A nanobody against a DUF211 domain-containing protein

We start with a nanobody of 114 residues, sitting against helices and nearby loop and strand residues of a DUF211 domain-containing protein from unclassified Candidatus Bathyarchaeota. Every structure and binding outcome here is a computer prediction, and none has been measured.

The target, possibly one domain of the protein: MVKKGIRHIVLDVLKPHQPGLPEFAEYICELKEVNRADVSLIEMDERTDSLKVVIDGNSVNFENLKEHISKIGAVIHSVDQVIVEEYPSRQQ

The starting binder: QVQLQESGGGLVQAGGSLRLSCAASGSSISSLSAGWYRQAPGKQREFVAISVGEVALYAGSVKGRFTISRDNAKNTVYLQMNSLEPEDTAVYYCNVGNPFTGYWGQGTQVTVSA

Modelled complex:
Amino acid sequence: MVKKGIRHIVLDVLKPHQPGLPEFAEYICELKEVNRADVSLIEMDERTDSLKVVIDGNSVNFENLKEHISKIGAVIHSVDQVIVEEYPSRQQ
Amino acid sequence: QVQLQESGGGLVQAGGSLRLSCAASGSSISSLSAGWYRQAPGKQREFVAISVGEVALYAGSVKGRFTISRDNAKNTVYLQMNSLEPEDTAVYYCNVGNPFTGYWGQGTQVTVSA
Repeated sequence: MVKKGIRHIVLDVLKPHQPGLPEFAEYICELKEVNRADVSLIEMDERTDSLKVVIDGNSVNFENLKEHISKIGAVIHSVDQVIVEEYPSRQQ
Repeated sequence: QVQLQESGGGLVQAGGSLRLSCAASGSSISSLSAGWYRQAPGKQREFVAISVGEVALYAGSVKGRFTISRDNAKNTVYLQMNSLEPEDTAVYYCNVGNPFTGYWGQGTQVTVSA
């Protein structure tokens, strides 16, 4: 049986202005299932940043990610792309 | 409901150190993010440090000089400030929980003289 898991997910994220993008990207990468976080500022209003967040990882847990970023005030506005990948099982 | 009280501010010479405390009451903050922000006169409030679980994040201007820590038994968050500079002069605020909807303290003044 092959394993299936999210390898790539693109999010539209709304967050407070601070902490800034560098700290936010580092914080996302604290999740063990996340290998890479690409964070881009799309729009900034008086109170919030709107971000495109591209995450690559191994079997990314969406609810865990959502909870993780909510701890610093970030909310997911939309999920814009998801790539799920099947892995060959290491069963031989 | 959480209430926050900052303390430990004061006047210090450049190069000196201060330790700020943020004592929480009402409920435990051990599962919440906790952070420090500061506001100089005529400026917007700016990020200093945040503690989320075992992770600590710092603004670039304070990295290496300031350390955030917690004592969950005392329901308290600390900011150790070393190698203070006059530009660190500000009112320092504690924030617990979500920066949008979380709890804020009343602030403690830090003044760094040349």

Numbering runs sequentially along each chain, without an antibody scheme. In the binder's CDR2, Ile50, Val52, Val55 and Leu57 cover a helical surface made of target Glu23, Tyr27, Glu30, Lys71 and Ile72. Ser33 in CDR1 hydrogen-bonds to the backbone of that lysine. In CDR3, Asn98 lies against target Gly73, while Pro99 and Phe100 meet target Pro16. Framework Phe47 rests on target Gln18, Pro19 and Glu23. Each mutant is built on the running best, initially this design.

Our first mutant has isoleucine in place of Val55, phenylalanine in place of Leu57 and leucine in place of Pro99, and is expected to weaken binding. The original residues touch target Glu30, Glu23 with Tyr27, and Pro16, respectively. Larger side chains may crowd these spots, but the mutant cannot be placed reliably enough to tell.

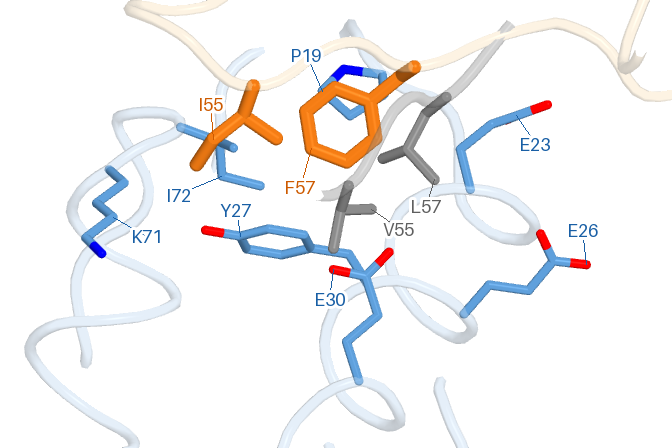
Phenylalanine in place of Leu57 and isoleucine in place of Val55 near target Glu23, Tyr27 and Glu30, with old side chains gray, new ones orange and target residues blue. Dashes in these pictures mark polar contacts in a single prediction; the description keeps to bonds found in a majority of the models.

Arginine in place of Ser33, phenylalanine in place of Pro99 and leucine in place of Phe100 make the nanobody a poorer predicted binder. These substitutions alter both the hydrogen-bond partner of target Lys71 and the residues around target Pro16. No dependable pose emerges to show which matters more.

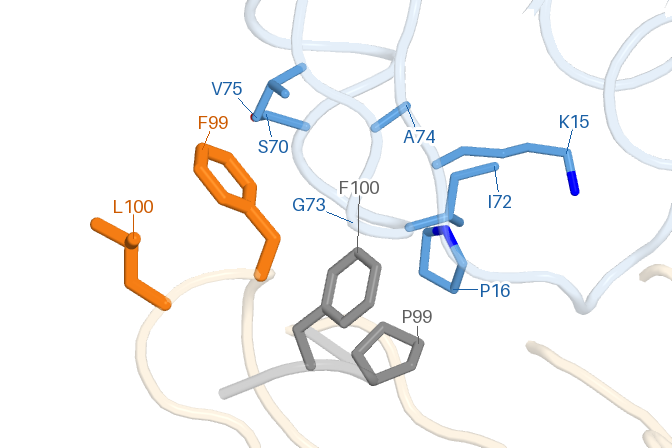
Leucine in place of Phe100 and phenylalanine in place of Pro99, laid onto the earlier pose near target Pro16 and Gly73.

Histidine in place of Phe100, on its own, is a predicted regression from the running best. Phenylalanine packs against target Pro16 and Thr48. The smaller, more polar ring may give up that packing without gaining anything in return, though its position is uncertain.

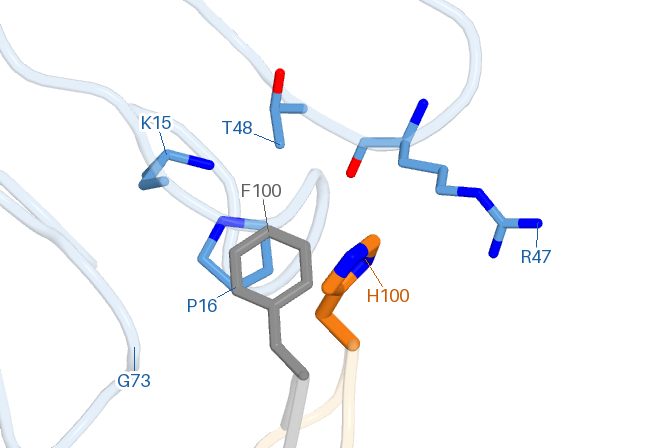
Histidine in place of Phe100, near target Pro16, Arg47 and Thr48.

With proline in place of Ser33, isoleucine in place of Val52 and aspartate in place of Gly53, predicted recognition improves over the running best. Proline trades serine's hydrogen bond for packing on target Lys71. Isoleucine keeps valine's contacts with target Tyr27 and Lys71 and, one carbon larger, also reaches Ile72. Where glycine had no steady partner, aspartate forms a salt bridge with Lys71. Any of these could contribute, and all three go forward.

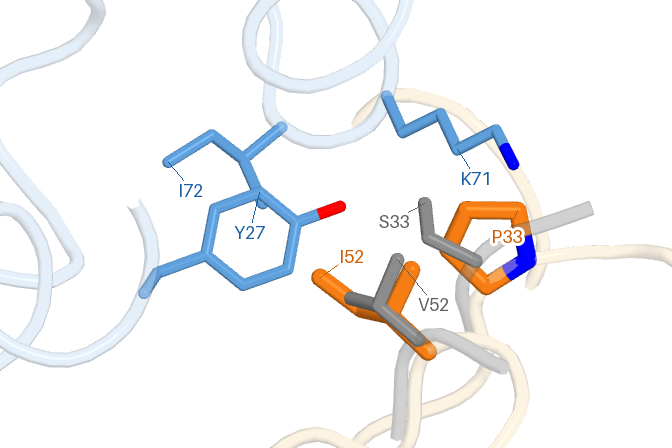
Isoleucine in place of Val52 and proline in place of Ser33, near target Tyr27, Lys71 and Ile72.

Phenylalanine in place of Ile50, serine in place of Asp53 and tryptophan in place of Phe100 are likely a setback. Phe50 presses on target Ile72, which isoleucine only brushed. Tryptophan spreads beyond target Pro16 to Lys15, Arg47, Thr48 and Gly73, hydrogen-bonding to the glycine's backbone. But the salt bridge goes, binder Phe47 stops packing on target Gln18, and binder Ile52 loses target Ile72. The new contacts apparently fail to repay those losses.

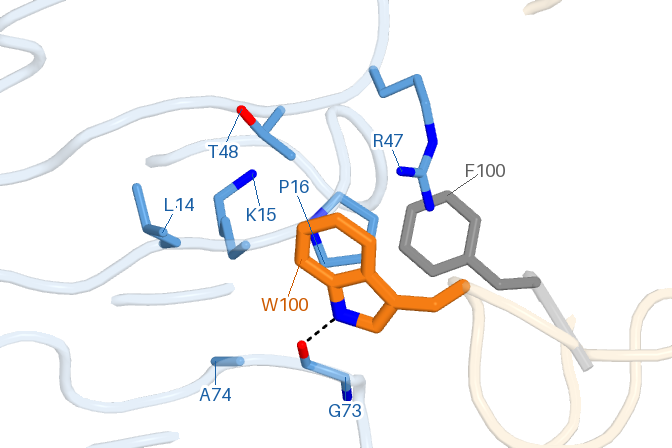
Tryptophan in place of Phe100, near target Lys15, Pro16, Arg47, Thr48 and Gly73.

Serine in place of Asp53, glutamine in place of Tyr58 and proline in place of Phe100 are expected to weaken binding greatly. Tyr58, in CDR2, only grazes target Glu23. Serine has no charge to offer target Lys71, and proline could bend CDR3 away from target Pro16, but without a trustworthy pose these remain guesses at the cause.

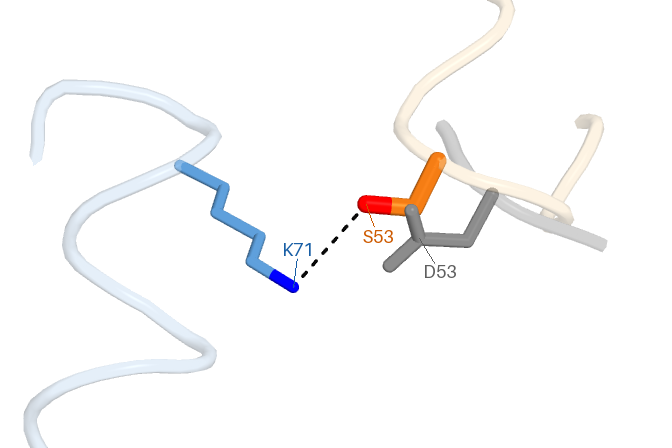
Serine in place of Asp53, beside target Lys71.

Threonine in place of Ile52, methionine in place of Leu57 and glutamine in place of Asn98 make predicted binding far worse. Ile52 and Leu57 both lean on target Tyr27, while Asn98 just skims Gly73. The new contacts are unresolved, though a small polar threonine plausibly covers the aromatic ring less well.

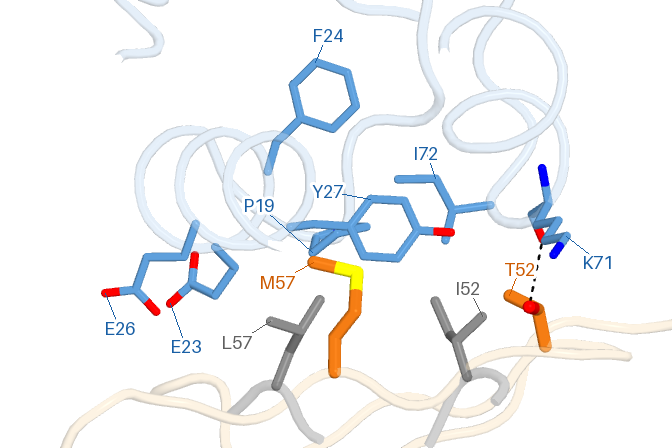
Methionine in place of Leu57 and threonine in place of Ile52, near target Tyr27, Lys71 and Ile72.

Next come threonine in place of Val55, asparagine in place of Tyr58 and tyrosine in place of Phe100, a computed step back from the running best. Val55 packs on target Tyr27 and Glu30, and threonine swaps one of its methyl groups for a hydroxyl. That may spoil a nonpolar contact, but the model offers no firm arrangement to check.

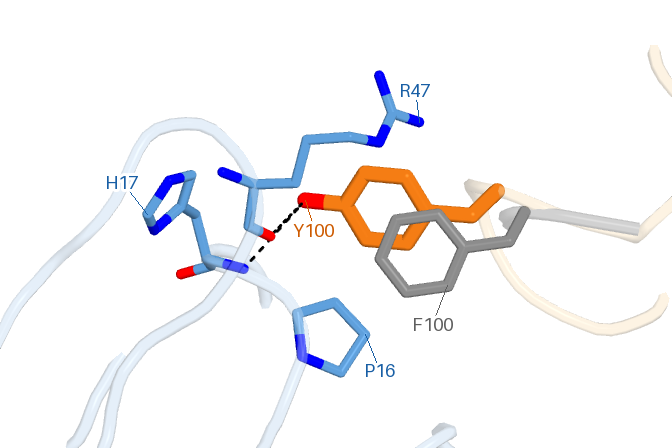
Tyrosine in place of Phe100, near target Pro16, His17 and Arg47.

With threonine in place of Val55, aspartate in place of Leu57 and lysine in place of Tyr58, modelled recognition is far poorer than in the running best. The pose is again uncertain. Both replaced aliphatic residues touch target Tyr27, and an aspartate here might also be repelled by target Glu23 and Glu26.

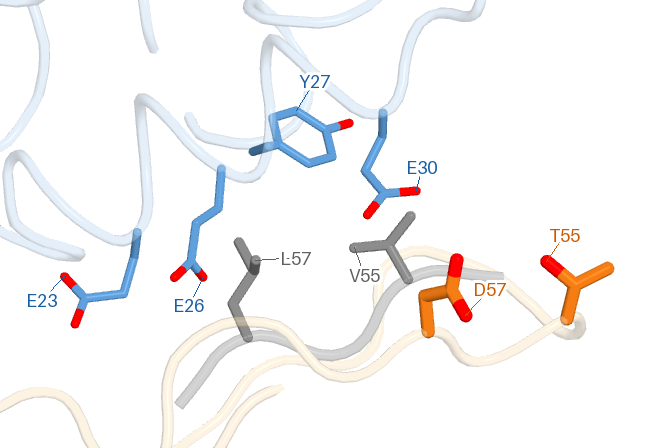
Aspartate in place of Leu57 and threonine in place of Val55, laid onto the earlier pose near target Glu23, Glu26, Tyr27 and Glu30.

Tyrosine in place of Phe100, now alone, is likely a wash. The ring stays on target Pro16 and adds packing on Arg47 and a hydrogen bond to its backbone, with no evident benefit, so phenylalanine stays. This suggests that the earlier mutant containing this tyrosine suffered from its substitutions at binder positions 55 or 58.

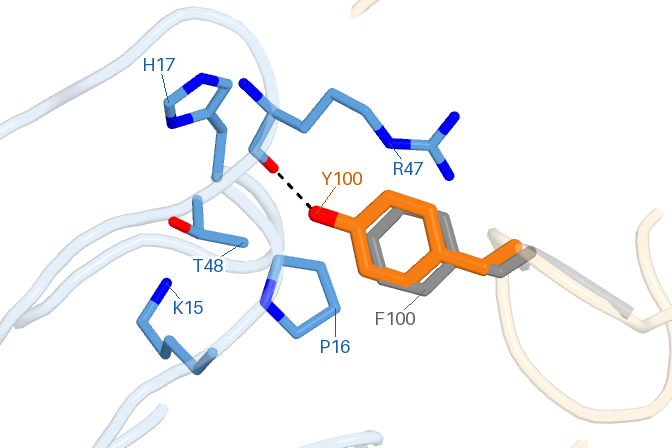
Tyrosine in place of Phe100, near target Pro16, Arg47 and Thr48.

Leucine in place of Ala56, asparagine in place of Phe100 and aspartate in place of Thr101 are expected to improve binding greatly. Asn100 keeps the contact with target Pro16 and also packs on Arg47, with hydrogen bonding that involves the backbone of each residue. Thr101 had no steady partner, whereas Asp101 makes a salt bridge with the same arginine. Position 56, in CDR2, has no lasting contact before or after. Engaging Arg47 is the likeliest explanation, though we cannot divide the credit. All three join the running best.

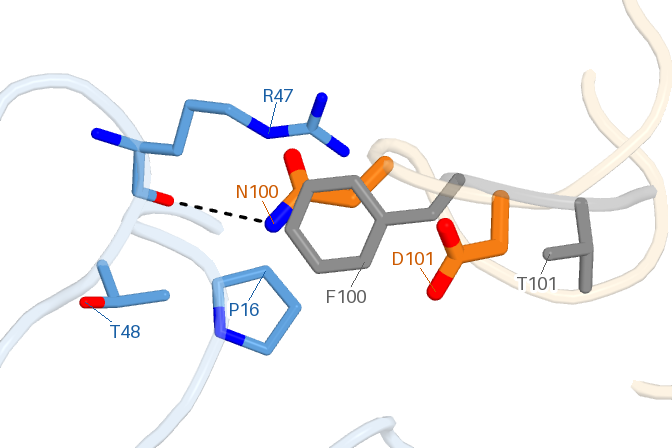
Asparagine in place of Phe100 and aspartate in place of Thr101, near target Pro16, Arg47 and Thr48.

Aspartate in place of Ser31, with glycine in place of both Asp53 and Val55, is predicted to make the nanobody bind far worse. Position 31, in CDR1, has no steady contact either way. Gly53 gives up the salt bridge and packing with target Lys71, while Gly55 loses target Tyr27 and scarcely reaches Glu30. The glycines may also loosen CDR2.

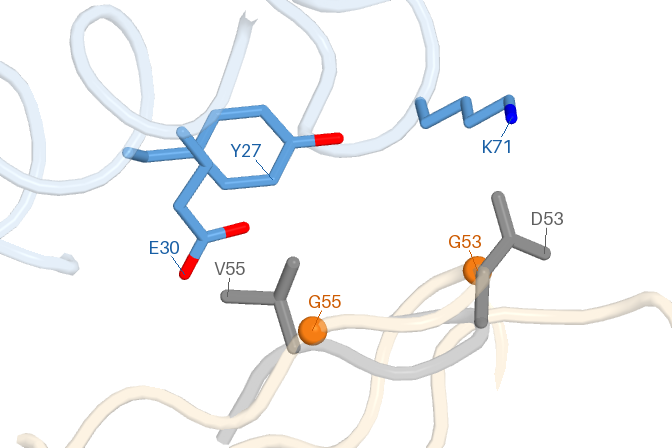
Glycine in place of both Val55 and Asp53, near target Tyr27, Glu30 and Lys71.

Leucine in place of Asp53, tyrosine in place of Asn98 and aspartate in place of Asn100 amount to a large predicted regression. Together they remove the charge facing target Lys71, add bulk beside Gly73 and alter the residue hydrogen-bonded to Arg47. Any could be responsible, and the model settles on no clear complex.

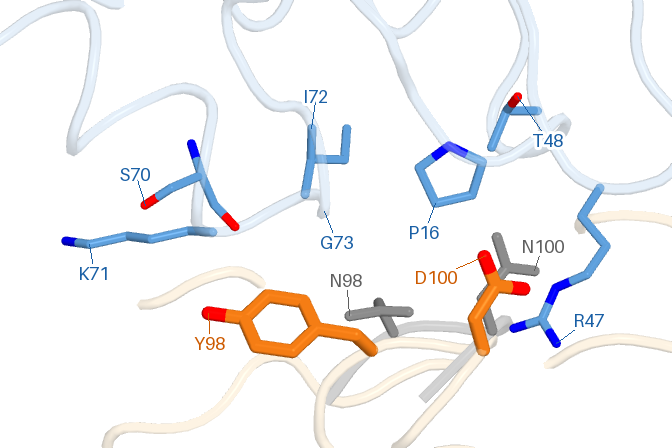
Tyrosine in place of Asn98 and aspartate in place of Asn100, laid onto the earlier pose near target Pro16, Arg47 and Gly73.

With glycine in place of Leu57, predicted recognition is far poorer than in the running best. Leucine lies against target Tyr27, and the mutant has no reliable pose. Since this substitution stands alone, we can tie the loss to this position, probably through missing hydrophobic packing, a floppier backbone, or both.

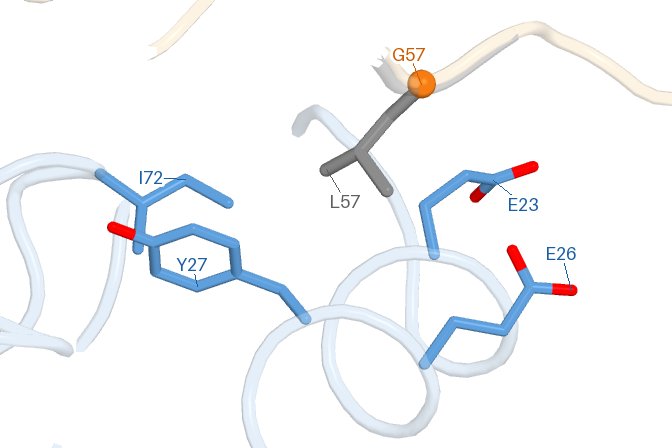
Glycine in place of Leu57, laid onto the earlier pose near target Glu23 and Tyr27.

Arginine in place of Gly97, in CDR3, is likely an improvement. Old and new residues alike make only glancing contact with target Lys71, so the contacts do not explain the gain. Arg97 is carried forward.

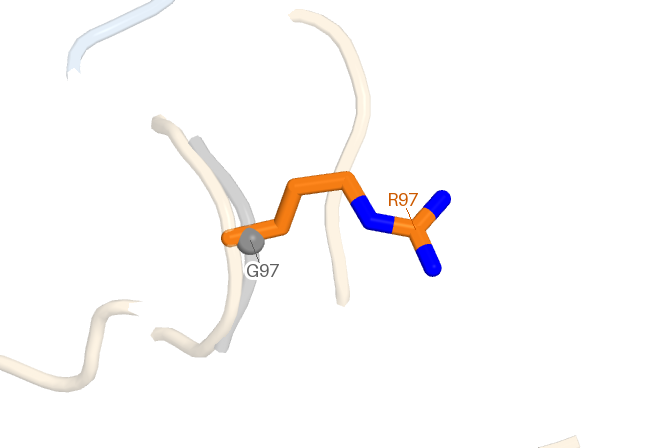
Arginine in place of Gly97, with no target residue close enough to be drawn.

Valine in place of Asp53 is expected to weaken binding. Aspartate both packs against target Lys71 and pairs with its charge, while valine hardly touches it. Here position 53 changes by itself, which supports the idea that the salt bridge contributes.

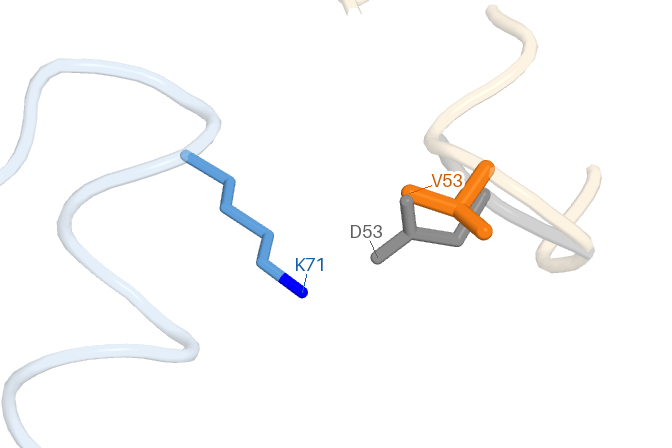
Valine in place of Asp53, beside target Lys71.

Asparagine in place of Ile52, serine in place of Val55 and lysine in place of Leu57 make computed binding far worse. All three original side chains gather on target Tyr27. We cannot say where their replacements sit, but turning them polar or charged presumably dismantles that hydrophobic cluster.

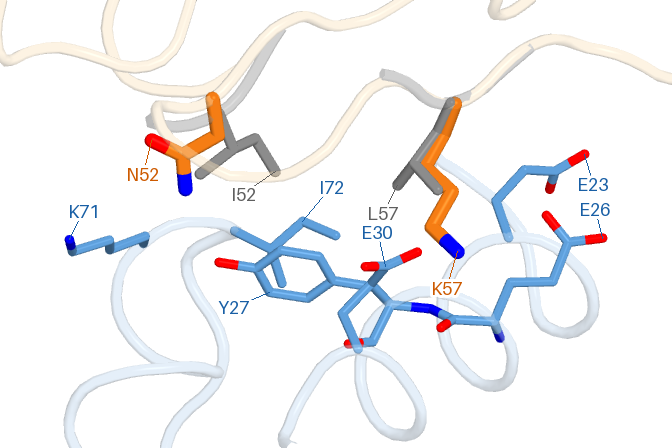
Asparagine in place of Ile52 and lysine in place of Leu57, laid onto the earlier pose near target Glu23, Tyr27 and Ile72.

Histidine in place of Ile52, tryptophan in place of Tyr58 and leucine in place of Pro99 give a steep predicted decline from the running best. Ile52 fits among target Tyr27, Lys71 and Ile72, Tyr58 brushes Glu23, and Pro99 rests on Pro16. Histidine may fit badly, or CDR3 may miss proline's stiffness, but the mutant's placement is too uncertain to decide.

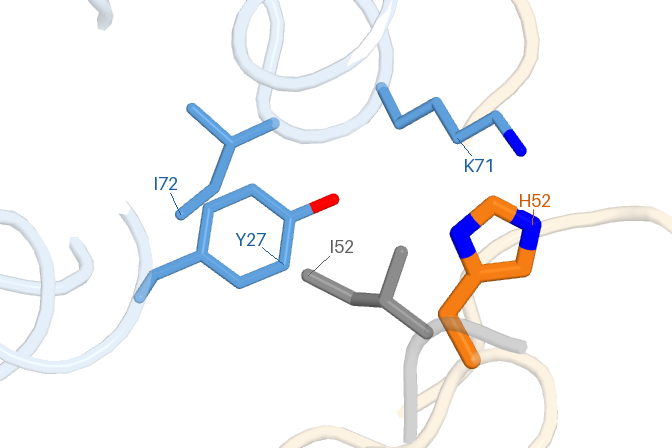
Histidine in place of Ile52, laid onto the earlier pose near target Tyr27, Lys71 and Ile72.

With valine in place of Ala34, alanine in place of Ile52 and aspartate in place of Asn98, modelled recognition is far poorer. Ala34, in CDR1, has no steady target contact. Alanine is probably too short to span target Tyr27, Lys71 and Ile72 as isoleucine does, and aspartate brings a charge to the position facing Gly73. No convincing pose is available to test either idea.

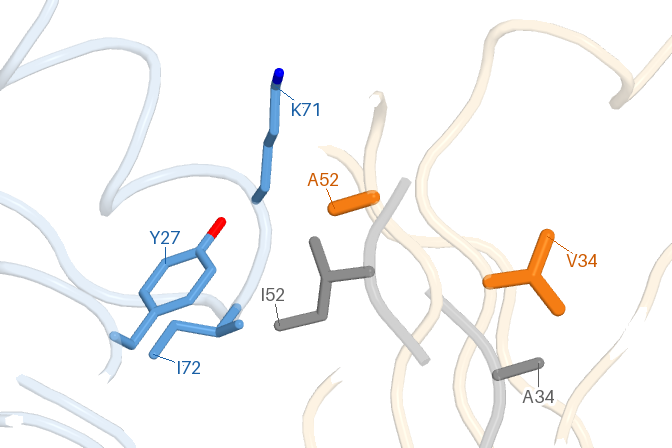
Alanine in place of Ile52 and valine in place of Ala34, near target Tyr27, Lys71 and Ile72.

The best design overall is therefore the one carrying Pro33, Ile52, Asp53, Leu56, Arg97, Asn100 and Asp101: QVQLQESGGGLVQAGGSLRLSCAASGSSISSLPAGWYRQAPGKQREFVAISIDEVLLYAGSVKGRFTISRDNAKNTVYLQMNSLEPEDTAVYYCNVRNPNDGYWGQGTQVTVSA

It is predicted to bind far better than the start, and its interface is modelled with confidence.

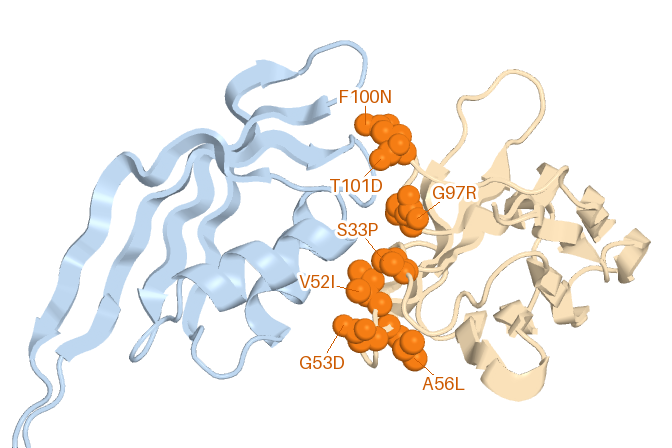
The whole final complex, with the target pale blue, the binder pale orange and the side chains that differ from the start as orange spheres.

So what does this target want from a binder? The predictions favor aliphatic side chains at binder positions 52, 55 and 57, clustered on target Tyr27. They favor aspartate at 53 to pair with target Lys71, with Pro33 packed alongside. In CDR3 they favor Asn98 against target Gly73, Pro99 against Pro16, and the combination of a hydrogen-bonding Asn100 and an acidic Asp101 at Arg47. Arginine at binder position 97 is favored too, for reasons unknown. The framework completes the interface: Phe47 packs on target Gln18, Pro19 and Glu23, the backbones of binder Arg45 and Phe47 hydrogen-bond to Gln18, and binder Lys63 forms a salt bridge with target Glu26.

The predictions argue against shrinking the aliphatic cluster or making it polar, and against removing the charge at 53, although much of that evidence comes from combined substitutions. They also give no reason to enlarge the ring at binder position 100, where extra contacts alone bring no predicted gain.